# Mutating an antibody Fv against a DUF6869 protein

The target is a DUF6869 domain-containing protein from Xanthomonadaceae.

Target sequence: MEDSIDIETWANAFIELHSIEQEIDTDHPLWWAVERTFHGLRRDDAEDLWDFVLFVLGRRPNENVLSCLAAGPLEDLIAYDGKYFIDRIELLVLHDPAFKHLLGGVWQNQTPSDIWSRVEQCRGAAW

Starting Fv, numbered sequentially along each chain: VH: QVQLVQSGAEVKKPGSSVKVSCKASGGSPEGAVTSWVRQAPGQGLEYLGEVFFVRGTTNYNKKFKGRVTITADKSTSTAYMELSSLRSEDTAVYYCARGYRTGGISFNTARYWGQGTMVTVSS VL: DVVMTQSPLSLPVTLGQPASISCRSSQSLQYFNGNSYLNWFQQRPGQSPRRLIYKVSMRSSGVPDRFSGSGSGTDFTLKISRVEAEDVGVYYCMQDLRNPPTFGQGTKLEIK

Folding the sequences together gives this model.
Amino acid sequence: MEDSIDIETWANAFIELHSIEQEIDTDHPLWWAVERTFHGLRRDDAEDLWDFVLFVLGRRPNENVLSCLAAGPLEDLIAYDGKYFIDRIELLVLHDPAFKHLLGGVWQNQTPSDIWSRVEQCRGAAW
Amino acid sequence: QVQLVQSGAEVKKPGSSVKVSCKASGGSPEGAVTSWVRQAPGQGLEYLGEVFFVRGTTNYNKKFKGRVTITADKSTSTAYMELSSLRSEDTAVYYCARGYRTGGISFNTARYWGQGTMVTVSS
Amino acid sequence: DVVMTQSPLSLPVTLGQPASISCRSSQSLQYFNGNSYLNWFQQRPGQSPRRLIYKVSMRSSGVPDRFSGSGSGTDFTLKISRVEAEDVGVYYCMQDLRNPPTFGQGTKLEIK
Repeated sequence: MEDSIDIETWANAFIELHSIEQEIDTDHPLWWAVERTFHGLRRDDAEDLWDFVLFVLGRRPNENVLSCLAAGPLEDLIAYDGKYFIDRIELLVLHDPAFKHLLGGVWQNQTPSDIWSRVEQCRGAAW
Repeated sequence: QVQLVQSGAEVKKPGSSVKVSCKASGGSPEGAVTSWVRQAPGQGLEYLGEVFFVRGTTNYNKKFKGRVTITADKSTSTAYMELSSLRSEDTAVYYCARGYRTGGISFNTARYWGQGTMVTVSS
Repeated sequence: DVVMTQSPLSLPVTLGQPASISCRSSQSLQYFNGNSYLNWFQQRPGQSPRRLIYKVSMRSSGVPDRFSGSGSGTDFTLKISRVEAEDVGVYYCMQDLRNPPTFGQGTKLEIK
């Protein structure tokens, strides 16, 4: 099962997939790495998705990967599970400039207004 | 390898509603985004909105807010667009288009297109 | 809304000659990651639109290499190096960075 693959292997696949300009579709060999990010939107798997985001960020990937990380998994965590992560987000922003930068790529979308106001107050410049 | 088949042409009276379907064959509904674009006779293309199948979340062109409802049925890989309070100006071909969300910021990937559904609004 | 303005709106071209279509956006389409979110579509007579180009210059699968896109910021160009009879149709630029996605007015390419 793809969800039993360790976070490092998952992160490496995601980075590989998004590091180059390419047309990505469901028949791509690494599509499972994108699809697994949708599985992490279940509450039971949200912690794995959070760890995945931090692992990818820690690899200092290129701008394409960062944009996909922010506007995909991180944004989804905030939109659907923000109440469980917002305190951690606020603490990370104080100590991690890379995370503060990443948070600037997150859009409100479906995020509840109380969570979104806290994100806006702690993030860096929106991009 | 993904094919989109839309429901057939419709003739409607002003003030009524129309619901157009768009069924995909091939590809997974996971990650799918289906958007709706219309084209009045002799005119250009106009975006109405889209639905992300995984969550059923939608994005609408504010021009049509309150009149357009877009839904998805993941089990049948089918998206629906309903336009209410029809006017003669809504006479157009309505297209669905599908792409896949890959973790980017793009609202419309529009890689695969349906055949179009003619909706005629006349008294 | 981001206004997309195409020029020319009508483009008669001699078969085998190059063609160039301009698209200008009312706002920059460049995102933080360096990408610009500008697409080109072709609609042949009586057919559905077909995506030719995404992210300014990336050809969609199956699109001949005589089609190329370029530009940045607010100014973009679609070029056809040698126009063929099958290229007749209407060409649209479209931005999908800002909500809602918006199209240009269309450029009708025809063989003169």

All structures and changes in binding here are computed, not measured.

## CDR-H3 and CDR-H2

Next to the starting design, the VH G103->M mutant is predicted to bind worse. The glycine only grazes target C68, A71 and G72, and the mutant cannot be placed reliably. There may be too little room here for a long side chain.

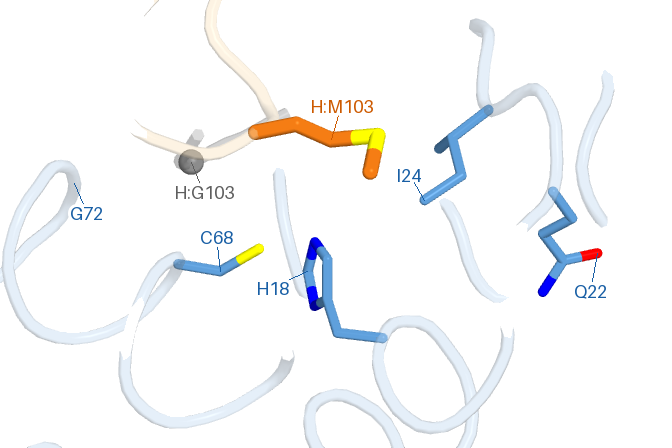
VH G103->M near target H18, Q22, I24, C68 and G72, with the old residue gray, the new one orange and the target blue. Dashes in these pictures mark polar contacts in a single prediction; a bond that most other predictions lack is treated as absent in the text.

Given VH V54->P/R55->F, predicted binding rises, and this becomes the working design. Proline keeps the valine's contact with target F38. The arginine lies against target L41 and Y80, while phenylalanine reaches F38 and D76 as well. Elsewhere, VH T102 gains target W31 and VH I105 loses target A71. A ring plausibly suits this largely hydrophobic patch, though this mutant cannot separate the two mutations.

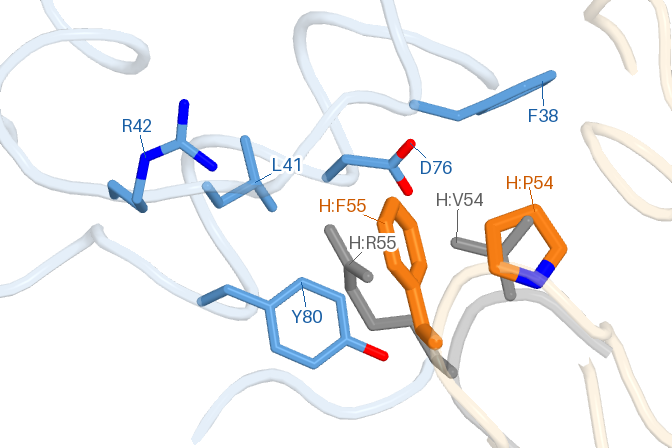
VH V54->P/R55->F beside target F38, L41, D76 and Y80.

Following VH R101->Y / VL K55->N, computed affinity decreases sharply. The arginine forms a salt bridge with target D76, whereas the lysine only brushes target E21. Losing that bridge is a reasonable suspect, but with two mutations and no trustworthy structure, the cause stays open.

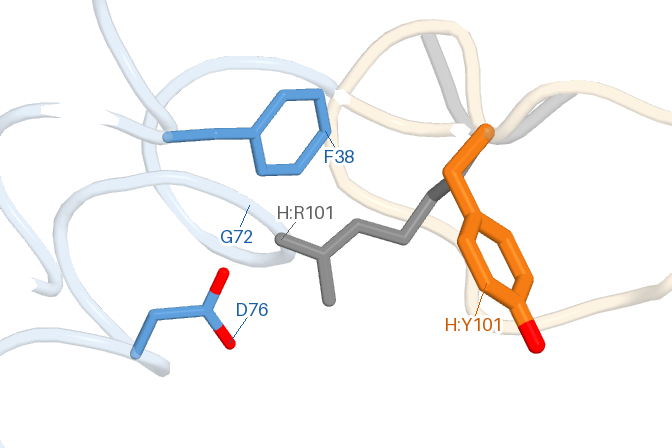
VH R101->Y with target F38, G72 and D76.

In this model, VH T102->E appears to leave the Fv a weaker binder. Threonine makes a backbone hydrogen bond to target H18 and nestles against I24 and W31. Glutamate merely skims target H18, I24 and C68, suggesting that a longer, charged side chain fits poorly. New contacts from VH S28 and VL N33 do not compensate.

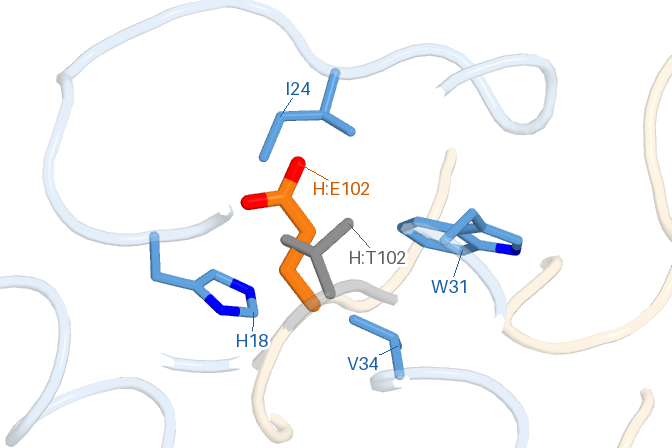
VH T102->E among target H18, I24, W31 and V34.

## CDR-L1 and the middle of CDR-H3

After VL Y31->V, predicted affinity is about the same, and the working design keeps its tyrosine. The ring lightly touches target W107 and W127, and valine grazes only W107, so there seems little to lose at this stage.

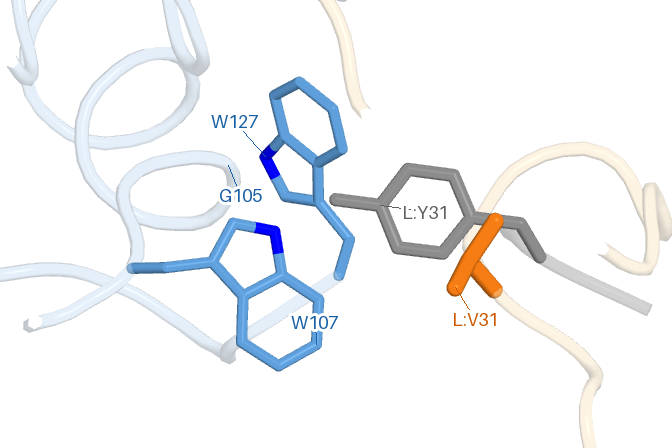
VL Y31->V near target G105, W107 and W127.

Compared with the working design, VH S106->H is expected to bind better, and it is carried forward. Neither serine nor histidine holds a consistent contact with the target here, so the contacts do not explain the gain.

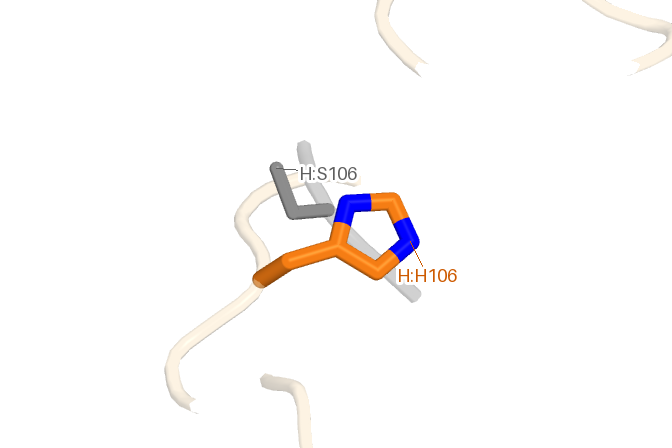
VH S106->H, with no target residue close enough to draw.

## CDR-H1 and the other contact loops

With VH S28->A/Y100->A, modelled binding drops. Position 28 trades a hydrogen bond to target E35 for a backbone one to T26. Position 100 keeps target W31 but loses T26, as might follow from removing a broad ring. Either change could be responsible. The drop comes despite VH E30 gaining a backbone hydrogen bond to target W31 and VH R101 bridging to target D76, a pairing that comes and goes between models.

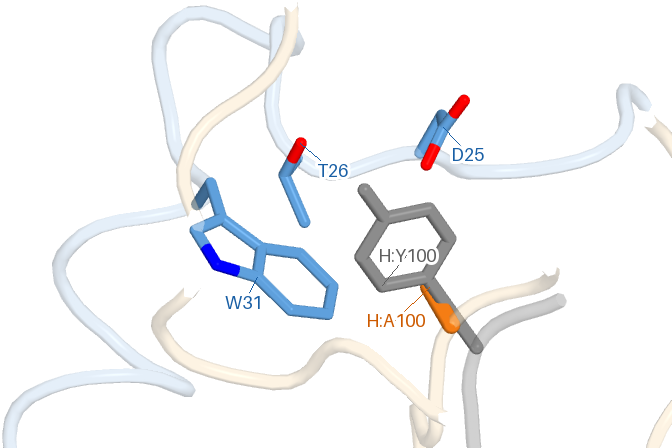
VH Y100->A beside target D25, T26 and W31.

Predicted affinity decreases steeply following VH G31->D / VL Y31->W. Beforehand, the glycine sits at the edge of target F38 and the tyrosine now rests on target W127. The mutant has no dependable placement. A carboxylate beside a hydrophobic ring could be costly, as could the bulkier indole.

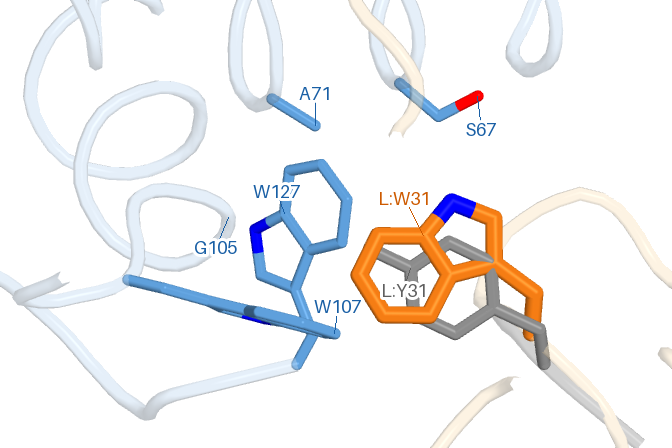
VL Y31->W with target S67, A71, W107 and W127.

VH S28->W/F55->V appears in the model to make a far poorer binder. Tryptophan gives up the serine's hydrogen bond to target E35 and finds no stable partner. Valine retains target L41 and Y80 but not F38 or D76, and VH Y100 comes off target W31. These losses seem to outweigh new contacts from VH P29, E30 and R101.

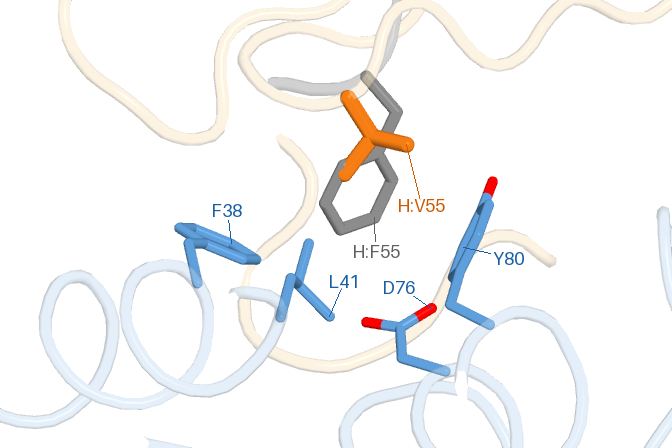
VH F55->V with target F38, L41, D76 and Y80.

After VH P54->V / VL Y31->W, computed affinity is much lower. The restored valine still meets target F38, while tryptophan lies against target W107 instead of W127. Target D76 loses VH F55 and gains a salt bridge with VH R101. Both mutants carrying this tryptophan fare badly, which casts suspicion on it, but neither isolates it, and proline may also help shape CDR-H2.

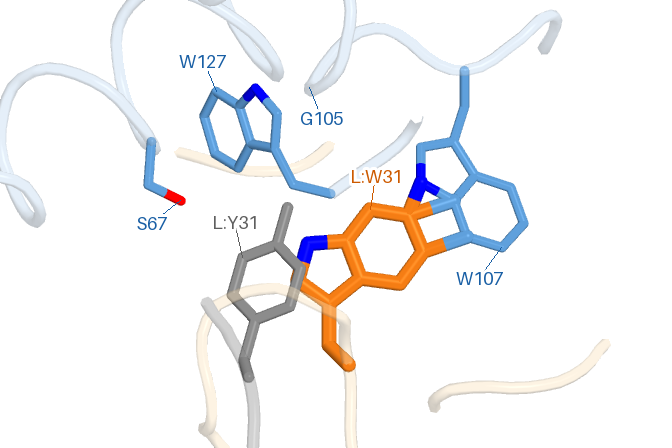
VL Y31->W near target S67, G105, W107 and W127.

Against the working design, VH E30->F / VL F32->L is predicted to bind worse. The new phenylalanine keeps the glutamate's contact with target E35 and adds H39. Leucine holds only target W127, where the old ring also spans E63 and H101. That smaller footprint may be the cost, although the lost charge could matter too.

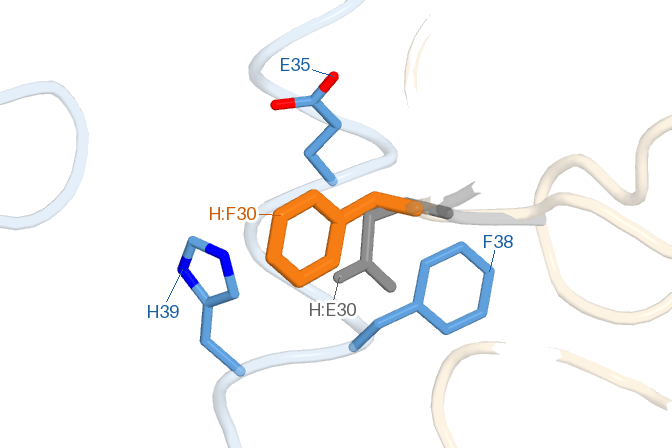
VH E30->F beside target E35, F38 and H39.

Given VH F55->L, expected binding drops. Like valine, leucine keeps target L41 and Y80 but loses F38 and D76, and a new hydrogen bond from VH H106 to target E75 does not rescue it. This single mutation suggests that hydrophobicity alone is insufficient and that the ring's reach and flat face matter.

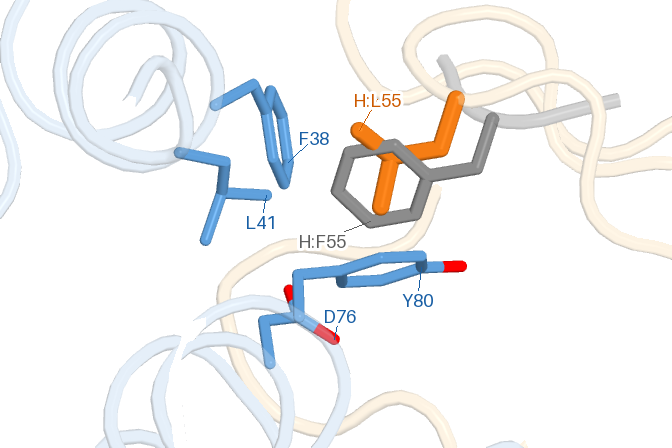
VH F55->L with target F38, L41, D76 and Y80.

Following VH S28->Y/N108->F, modelled affinity decreases. Serine's hydrogen bond to target E35 and asparagine's contact with target E23 both disappear, and neither ring settles on the target, although VH P29 gains target T26. These acidic spots probably offer large aromatics little.

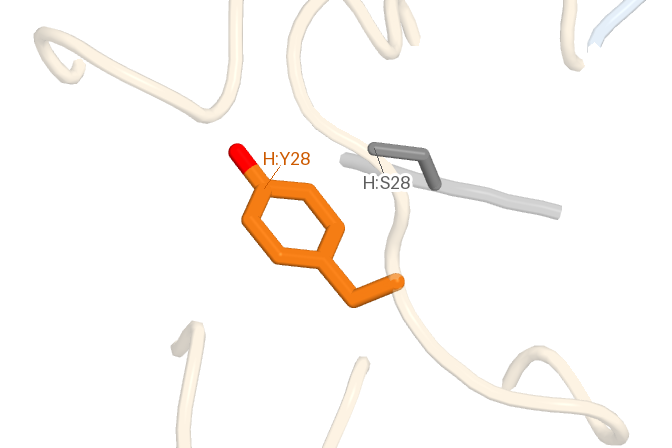
VH S28->Y, with the old binder laid onto the new pose and no target residue close enough to draw.

## CDR-H3 with CDR-H2 and the VL framework

In this model, VH P54->M/G103->Y leaves the Fv much worse at binding. Proline rests against target F38 and glycine skims target A71 and G72, but the mutant yields no reliable complex. As with methionine at VH 103, crowding is plausible, and losing proline's rigidity may add to it.

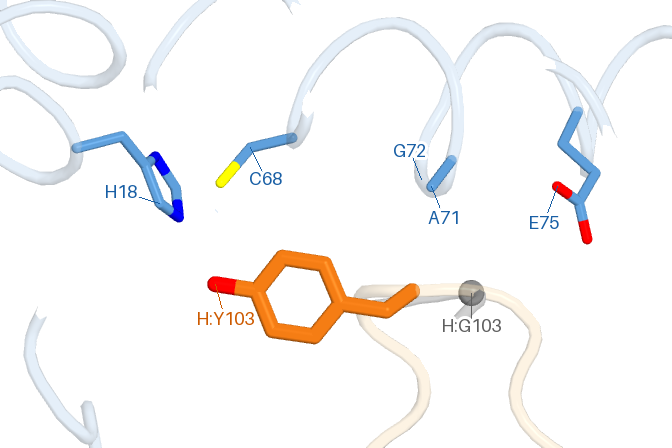
VH G103->Y among target H18, C68, A71, G72 and E75.

After VH G104->S/N108->H, predicted affinity is higher, and both mutations join the working design. Serine lightly touches target C68 as well as A71, while histidine gives up the asparagine's contact with target E23. The clearer gains lie nearby: VH R101 meets target F38 and bridges to D76, and VH I105 forms a backbone-to-backbone hydrogen bond with target A71. The loop may be seated better, though neither mutation can be credited alone.

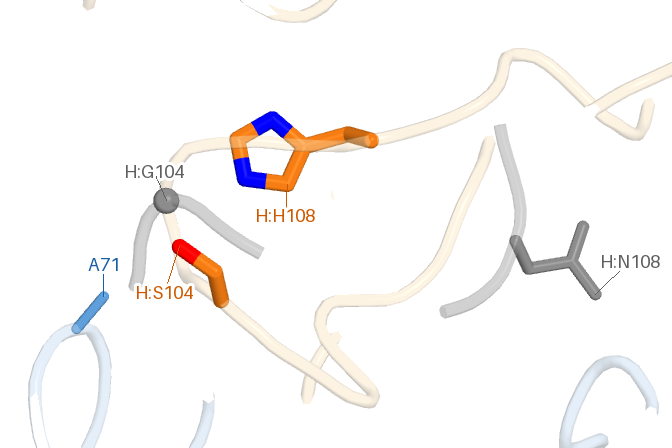
VH G104->S/N108->H with target A71, the old binder laid onto the new pose.

Next to the working design, VH Y100->Q / VL Y54->K is computed to bind far worse. Glutamine keeps target T26 and W31, lysine stays on target E23 and adds a salt bridge to it, and VH T57 gains target Q110. The contacts do not account for the loss, though two aromatic rings may supply a fit that flexible side chains cannot.

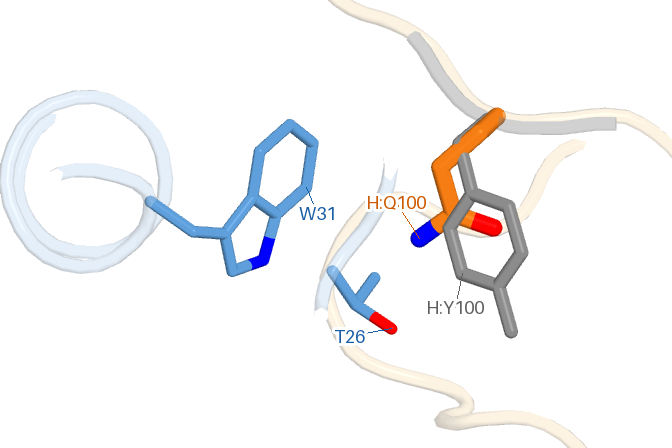
VH Y100->Q beside target T26 and W31.

## The whole interface

The best design carries VH V54->P/R55->F/G104->S/S106->H/N108->H, with VL unchanged. It is predicted to bind far better than the start, with moderate confidence in its modelled interface.

Final sequence: VH: QVQLVQSGAEVKKPGSSVKVSCKASGGSPEGAVTSWVRQAPGQGLEYLGEVFFPFGTTNYNKKFKGRVTITADKSTSTAYMELSSLRSEDTAVYYCARGYRTGSIHFHTARYWGQGTMVTVSS VL: DVVMTQSPLSLPVTLGQPASISCRSSQSLQYFNGNSYLNWFQQRPGQSPRRLIYKVSMRSSGVPDRFSGSGSGTDFTLKISRVEAEDVGVYYCMQDLRNPPTFGQGTKLEIK

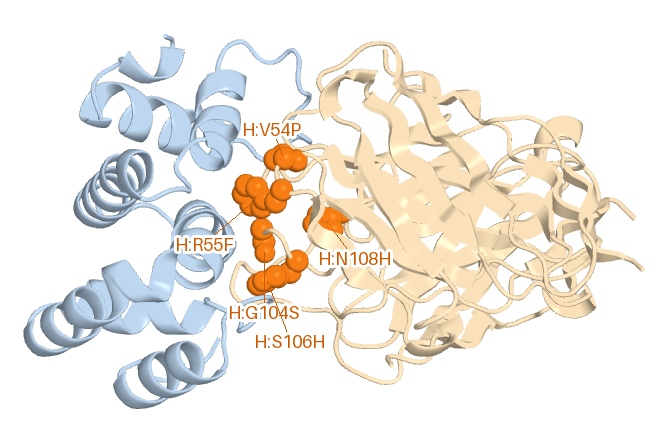
The final complex, with the target pale blue, the binder pale orange and the side chains that differ from the start as orange spheres.

The predictions favor a hydrophobic CDR-H2, with VH F52, P54 and F55 gathered around target F38. The clearest preference is for a ring at VH 55, which also covers target L41, D76 and Y80.

In CDR-H3, they favor aromatic VH Y100 on target T26 and W31, positive VH R101 at target D76, compact VH T102 by target H18 and I24, and small residues at VH 103 and 104. VH I105 and H106 both end up against target A71, with the histidine also touching target W107 and hydrogen bonding to E75.

The favored design also meets target E23 and D25 with VH R111, supported by VL R51 at E23 and VH Y112 at D25, although these three positions are never varied. It keeps VL Y54 on target E23, and VL Y31 and F32 on target W127.

The predictions argue against bulk at VH 103, glutamate at VH 102 and smaller aliphatic side chains at VH 55. On the weaker evidence of double mutants, they also discourage tryptophan at VL 31 and replacing VH S28, Y100 or R101.